The target is an Ohr subfamily peroxiredoxin from bacteria.

Target sequence: MSNCRRRALQAGSSGLGTNPEQLFAAGWSACFLGAIGRAAAERQLRVPADAAINAEIDLVLNDDGYVLQARLNAKLPGIEANLARSLVERAHQLCPYSKATRGNIAVELNIV

Starting minibinder: MKITAKTLKELFVKLAENPVDHPLGTYSVTIVPGPPDPDEEDSFAALFGREFSEIEAESIPFESREEALAQ

This is the structural model for those sequences.
Amino acid sequence: MSNCRRRALQAGSSGLGTNPEQLFAAGWSACFLGAIGRAAAERQLRVPADAAINAEIDLVLNDDGYVLQARLNAKLPGIEANLARSLVERAHQLCPYSKATRGNIAVELNIV
Amino acid sequence: MKITAKTLKELFVKLAENPVDHPLGTYSVTIVPGPPDPDEEDSFAALFGREFSEIEAESIPFESREEALAQ
């Protein structure tokens, strides 16, 4: 132990705080909400005030090294299930983050 | 760890103040939009300062190497 480093950073420091993946989740959730709004507007609907949009980004490890995978979860109270699915699928086509990642990482769309 | 905010601007400031090493795990953000403000302009700058009912960021590290491996 050649020197007393300022407290060495340890891998898996319990995940306290944030990192670039947290910012990716913030950006995608915000943009996906906007895309749902645009999808709803195409049908003359509005996003319910008590909706919830959740992006979950996993930082995982495989043979290529660190990679991302994602789940986009939407709660759309008062919207019939088939319509909610259609809106979320349309939003996934409109959202720039969705376009940027399509074909490259696993993305799951869920109505919750 | 959970971080809450009312605007995206506030959330990003709080996230920047709490950096972490890149642990393998799940990083999520939830937005509850709440009622739209009738005076709110439809622009990117307005979105960043828009007051939502809730914004919550959460980070959950994987508990083991096996959990951290991709399929």

All structures and outcomes here are computed, so every change in binding is a prediction rather than a measurement.

## Trial 1: L11M+G25D+P61R

The starting design is the first reference, the best design so far against which a trial is compared. Its Leu11 grazes target Ala26, Gly25 forms a backbone hydrogen bond with target Leu59, and Pro61 rests on target Gly15. The predicted effect of L11M+G25D+P61R is strongly negative. No reliable bound structure emerges, so the cause cannot be traced to any one mutation.

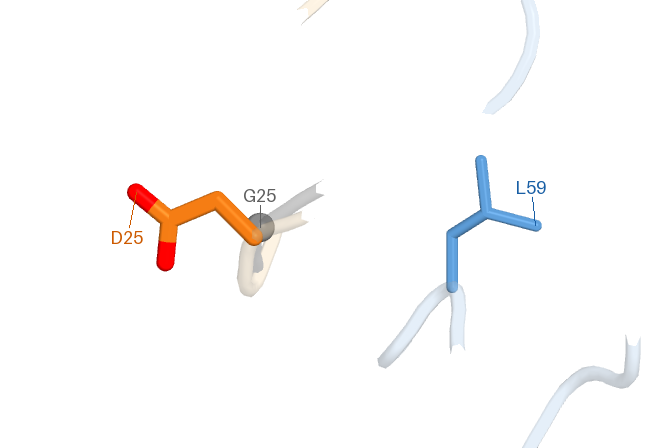
G25D beside target Leu59, with the old side chain in gray, the new one in orange and target residues in blue. These views use one predicted model apiece and draw its polar contacts as dashes; a bond that most other predictions lack is treated as absent in the text.

## Trial 2: H22F

Binder His22, in a loop, lies against target Pro20 and hydrogen-bonds to Glu21. H22F ranks about level with the reference and is not kept. The phenylalanine finds no lasting contact, which suggests that the histidine side chain contributes little.

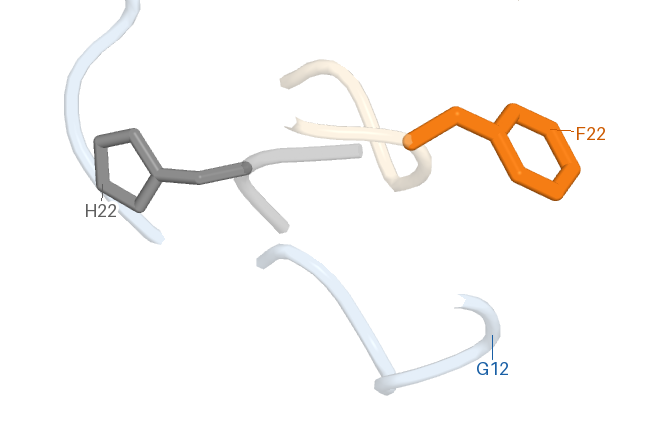
H22F with target Gly12, the old binder laid onto the new pose.

## Trial 3: F12L+N18T+V20L

Phe12, in the binder's first helix, contacts target Leu23 and Ala26. Binder Asn18 bonds through its backbone to target Thr18, and Val20 lies along target Leu16, Gly17 and Asn19. F12L+N18T+V20L leaves the prediction essentially unchanged, and the reference stays. All three positions lose contacts, while binder Glu58 gains a hydrogen bond to target Gln22. This region appears to have some latitude.

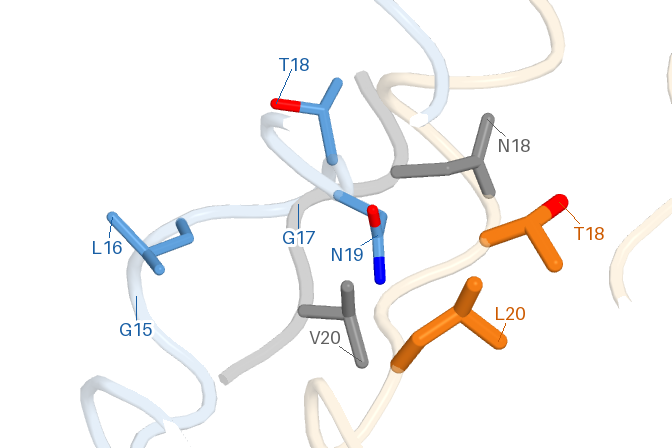
V20L and N18T beside the target loop from Gly15 to Asn19.

## Trial 4: I31V

Ile31, on the binder's second strand, sits against target Ser29 and Ala30 and pairs its backbone with Ile53. I31V is computed to be neutral and is not adopted. Valine keeps these contacts and adds target Leu33, although hydrogen bonds from binder Val29 and Gly34 lapse. Either branched hydrophobic residue seems to suit the site.

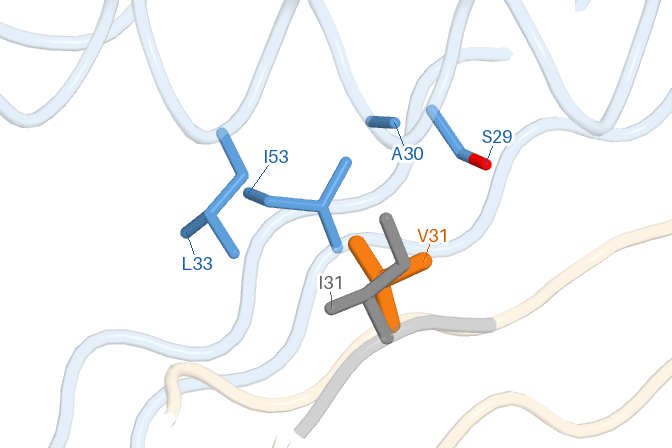
I31V with target Ser29, Ala30, Leu33 and Ile53.

## Trial 5: L11K+F12L

Binder Leu11 lightly touches target Ala26, and its neighbor Phe12 covers Leu23 and Ala26. L11K+F12L comes out far behind in the prediction, with no dependable placement of the binder. F12L was tolerated in trial 3, so suspicion falls on position 11, which also changed in trial 1. Leu11 may support the binder's own fold, though it is never changed alone.

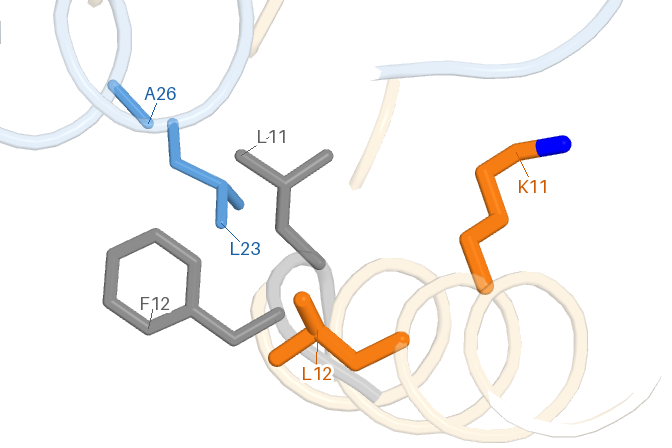
F12L and L11K near target Leu23 and Ala26, the variant laid onto the earlier design's pose.

## Trial 6: S28A

Binder Ser28 contacts target Glu56 and hydrogen-bonds through its backbone to Gln22. With S28A the ranking hardly moves, and the reference is retained. Alanine preserves both interactions, although binder Val29 loses its bond to target Asn54. The serine hydroxyl appears dispensable.

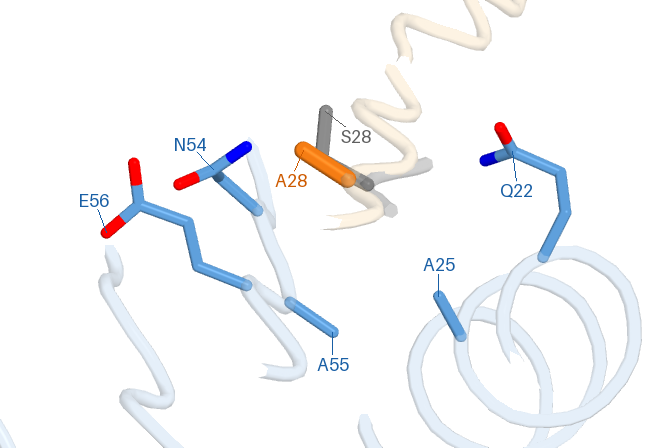
S28A with target Gln22, Ala25, Asn54, Ala55 and Glu56.

## Trial 7: V29I+P61T+R65Q

Binder Val29 fits against target Ala25, Ala26 and Ser29 and bonds to Asn54 and Ala55. Binder Pro61 contacts target Gly15, and Arg65 brushes target Leu61. V29I+P61T+R65Q ranks worse. Ile29 keeps the valine's contacts and Gln65 engages Leu61, but Thr61 loses touch with the target and binder Phe62 leaves Asp58. Those losses, or crowding by the larger isoleucine, could be responsible.

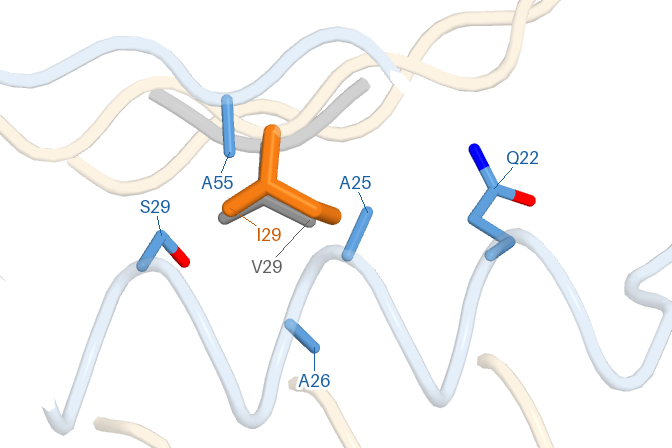
V29I with target Gln22, Ala25, Ala26, Ser29 and Ala55.

## Trial 8: V32F

Val32, near the end of the binder's second strand, only just reaches target Ala49, Ala51 and Ala52. V32F is predicted to stabilize the complex and becomes the reference. The ring settles on Ala52, probably covering nonpolar surface that valine is too short to bury. Binder Phe44 and Leu69 also gain contacts, with target Cys31 and Leu61 respectively.

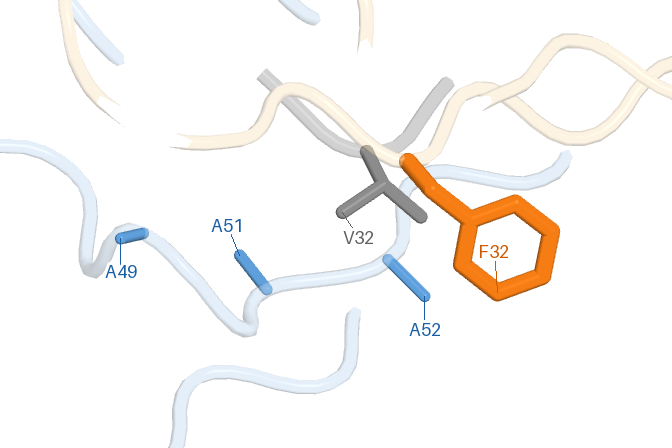
V32F beside target Ala49, Ala51 and Ala52.

## Trial 9: P23L+S64T

Binder Pro23 makes only glancing contact with target Gln10 and Leu59, and Ser64 has no stable partner on the target. P23L+S64T comes out ahead in the prediction, and both mutations are carried forward. Leu23 now lies against target Leu59 and Tyr66, and binder His22 gains a backbone hydrogen bond to Asn19. Thr64 remains out of contact, so the new hydrophobic packing is a plausible explanation, though it is not tested separately.

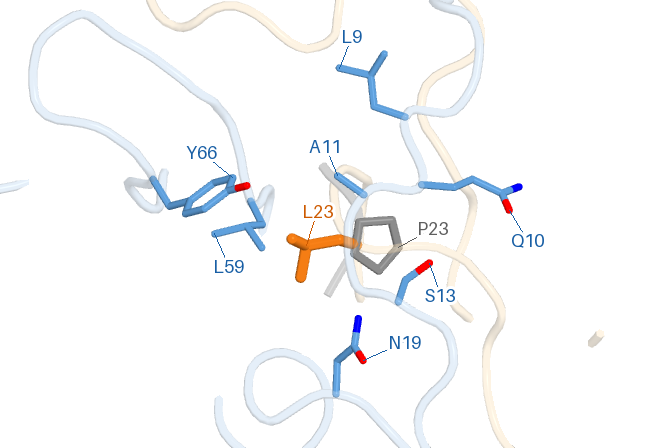
P23L with nearby target residues, including Gln10, Asn19, Leu59 and Tyr66.

## Trial 10: F32V+S59P+A70G

Binder Phe32 covers target Ala52, Ser59 skims Gln22, and Ala70 bonds to the backbone of Leu61. F32V+S59P+A70G is computed to be highly unfavorable. Val32 scarcely reaches Ala52, Gly70 loses the backbone bond, and binder Leu23 leaves target Leu59 and Tyr66. Beyond undoing the gain of trial 8, the variant puts a proline in the binder's third strand, where the missing amide hydrogen may disturb the fold.

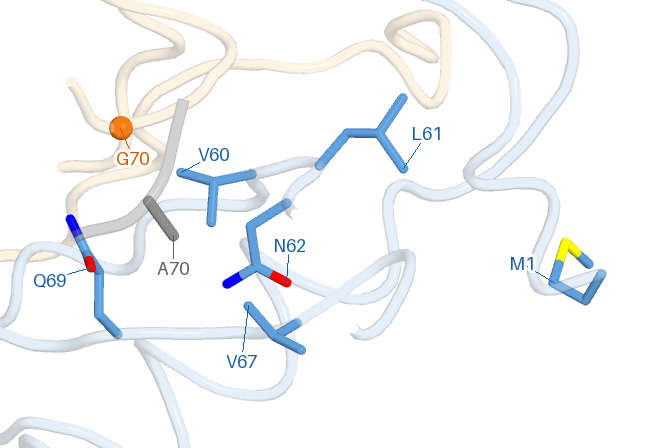
A70G with nearby target residues, including Val60, Leu61, Asn62 and Gln69.

## Trial 11: F32V+P33A

Binder Phe32 rests on target Ala52, and Pro33 on Leu33 and Ala51. F32V+P33A is predicted to destabilize the complex. Ala33 keeps the proline's contacts and adds a backbone bond to Ala51, but Val32 contacts Asp50 instead of Ala52, and binder Leu23 again loses its packing. The result is consistent with a preference for the ring at position 32, although losing the rigid proline may also matter.

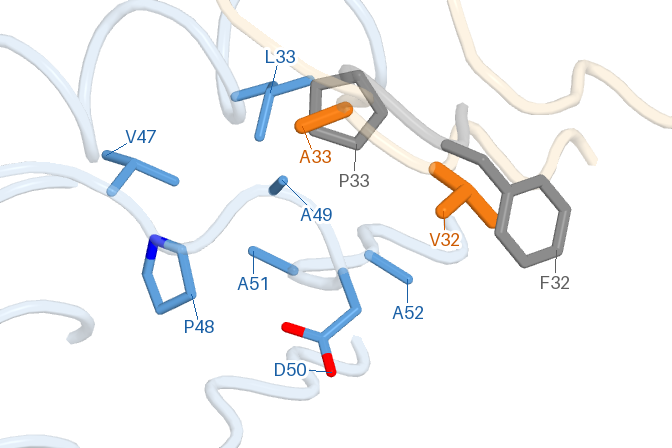
P33A and F32V with target Leu33 and the stretch from Val47 to Ala52.

## Trial 12: G25R+I31T

Binder Gly25 and Ile31 pair with the backbones of target Leu59 and Ile53, and Ile31 also contacts Ser29 and Ala30. The predicted effect of G25R+I31T is negative. Both backbone pairings survive, and Thr31 adds hydrogen bonds to Ser29. Since the similarly shaped valine was tolerated, burying a hydroxyl may cost more than those bonds return. Arginine in place of the compact glycine could contribute too.

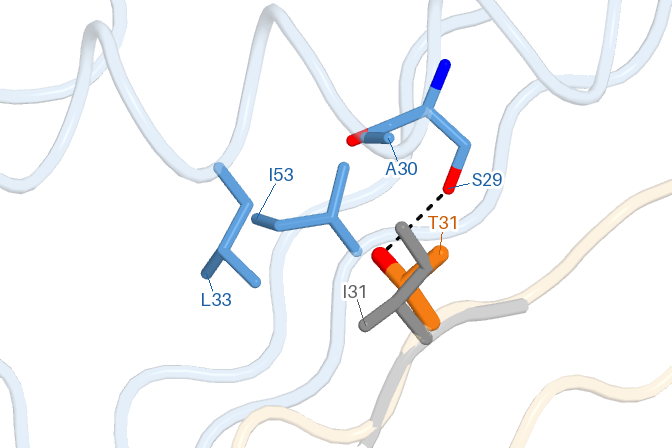
I31T with target Ser29, Ala30, Leu33 and Ile53.

## Trial 13: Y27N+R65W+Q71W

Binder Tyr27 lies across target Asn19, Glu21 and Gln22, hydrogen-bonding to Asn19 and the Ile57 backbone. Binder Arg65 and Gln71 make no persistent target contact. Y27N+R65W+Q71W ranks much worse. Asn27 keeps the hydrogen bonds but no longer packs against Asn19, while Trp65 reaches target Leu61 and Trp71 spreads over Gln69, Arg71, Ala106 and Glu108. One reading is that new surface at the edge cannot replace an aromatic ring in the center.

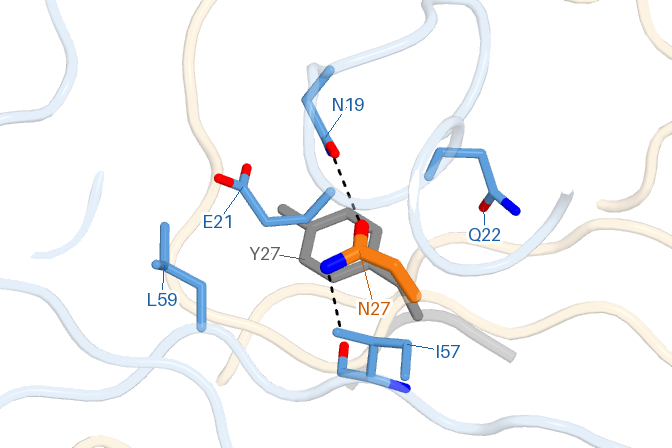
Y27N with target Asn19, Glu21, Gln22, Ile57 and Leu59.

## Trial 14: I31R+P33Q

Binder Ile31 contacts target Ser29 and Ala30, and Pro33 contacts Leu33 and Ala51. In the prediction, I31R+P33Q falls well behind. Arg31 hydrogen-bonds to the backbone of Ser29 and Ala30, and Gln33 leaves Leu33 for Val47 and Ala49 while staying on Ala51. Long polar side chains probably suit this largely nonpolar patch poorly, despite the extra bonds.

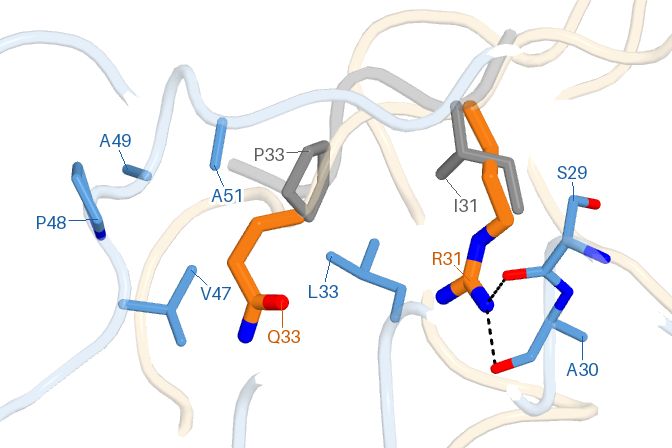
I31R and P33Q with nearby target residues, including Ser29, Ala30, Leu33, Val47 and Ala51.

## Trial 15: L23R+T30V+A70G

Binder Leu23 contacts target Leu59 and Tyr66, Thr30 touches and hydrogen-bonds to Asn54, and Ala70 bonds to the Leu61 backbone. L23R+T30V+A70G is computed to be favorable and becomes the reference. Arg23 stays on Leu59 and forms a salt bridge with target Glu21. Val30 contacts Asn54 without the hydrogen bond, and Gly70 has only faint contacts. Arginine's long aliphatic stem and charged tip may serve both of its partners, and valine suits a strand, but the individual effects are unresolved.

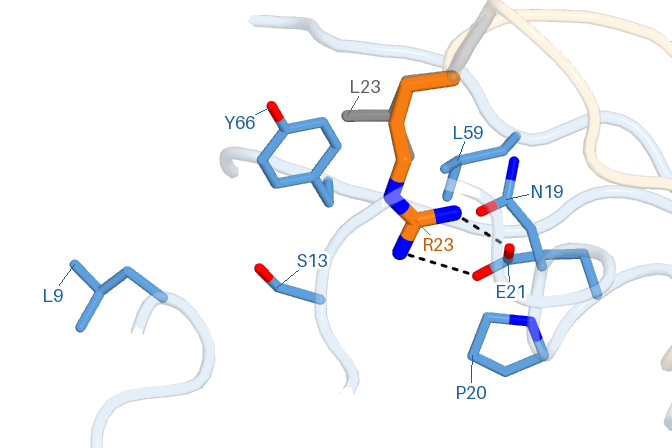
L23R with nearby target residues, including Glu21, Leu59 and Tyr66.

## Trial 16: F62L

Phe62, in a binder loop, lies over target Asp58 and Val60. F62L has a large negative effect on predicted binding. Leucine makes no sustained contact, and binder Leu15 and Val20 lose their backbone bonds to target Thr18 and Gly17. The ring's reach and flat face seem to matter, perhaps also for holding the rest of the binder in position.

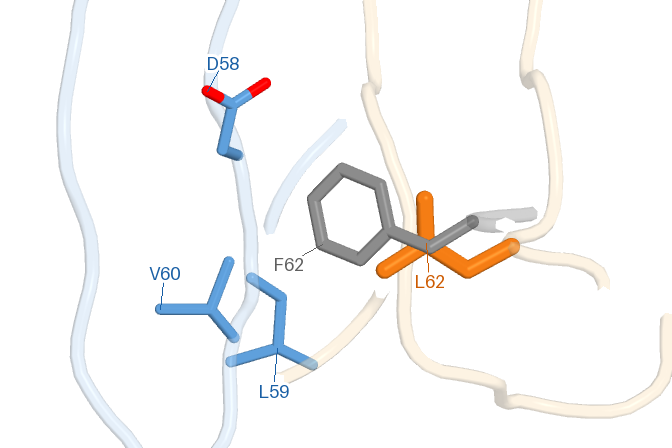
F62L beside target Asp58, Leu59 and Val60.

## Trial 17: V30T+G34P+A46G

Binder Val30 touches target Asn54, Gly34 bonds to the Ala49 backbone, and Ala46, in the second helix, has no regular target contact. V30T+G34P+A46G ranks worse, leaving the reference in place. Thr30 restores the hydrogen bond to Asn54, but Pro34 loses the bond to Ala49, and binder Pro35 also leaves that residue. Proline may distort this loop, and glycine may weaken the helix.

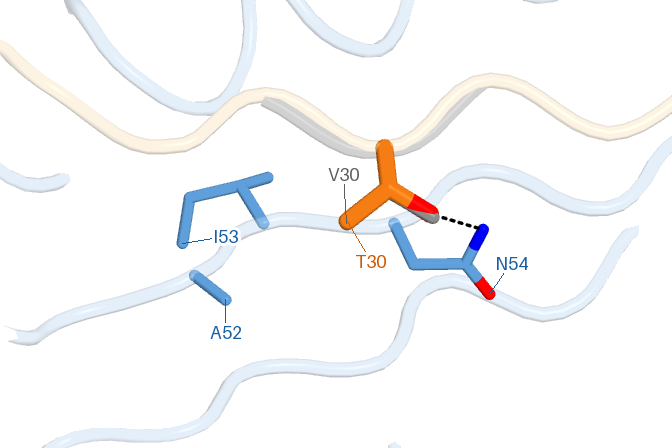
V30T with target Ala52, Ile53 and Asn54.

## The resulting design

The best design overall is that of trial 15, which differs from the start by P23R+T30V+V32F+S64T+A70G. It ranks far better than the start, and its interface is predicted with confidence.

Final sequence: MKITAKTLKELFVKLAENPVDHRLGTYSVVIFPGPPDPDEEDSFAALFGREFSEIEAESIPFETREEALGQ

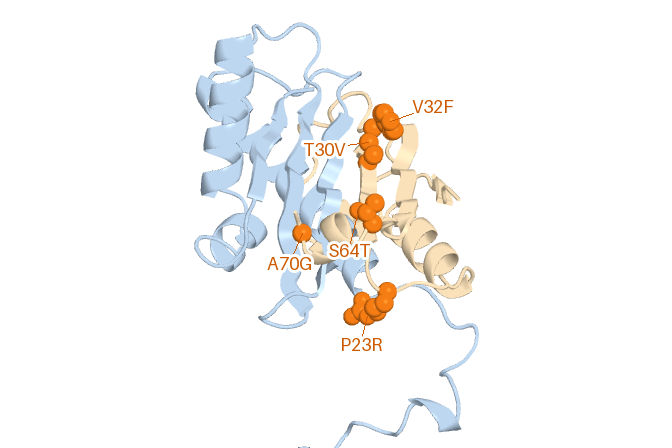
The whole final complex, with the target in pale blue, the binder in pale orange and side chains that differ from the start as orange spheres.

## What the target wants

The predictions favor a binder strand that pairs with the target's strand, with binder positions 25, 27, 29 and 31 bonded to the backbones of target Leu59, Ile57, Ala55 and Ile53. The best design has glycine at 25, tyrosine at 27 against target Asn19, Glu21 and Gln22, and valine at 29 against the target helix. Position 31 accepts isoleucine or valine, whereas variants with threonine or arginine there rank worse.

Single mutations give the clearest evidence, and they favor phenylalanine at two binder positions: 32, over target Ala52, and 62, over Asp58 and Val60. Combined mutations suggest that position 23 benefits from a side chain long enough to reach target Leu59, with arginine also pairing with Glu21. Binder positions 22 and 28 tolerate the substitutions tried.

The predictions argue against shrinking binder Phe32 or Phe62. More tentatively, because these changes come in combinations, they argue against replacing binder Leu11 or Tyr27, placing polar side chains at 31 and 33, and introducing proline at 34 or 59. Added hydrogen bonds or peripheral contacts do not by themselves signal better predicted binding.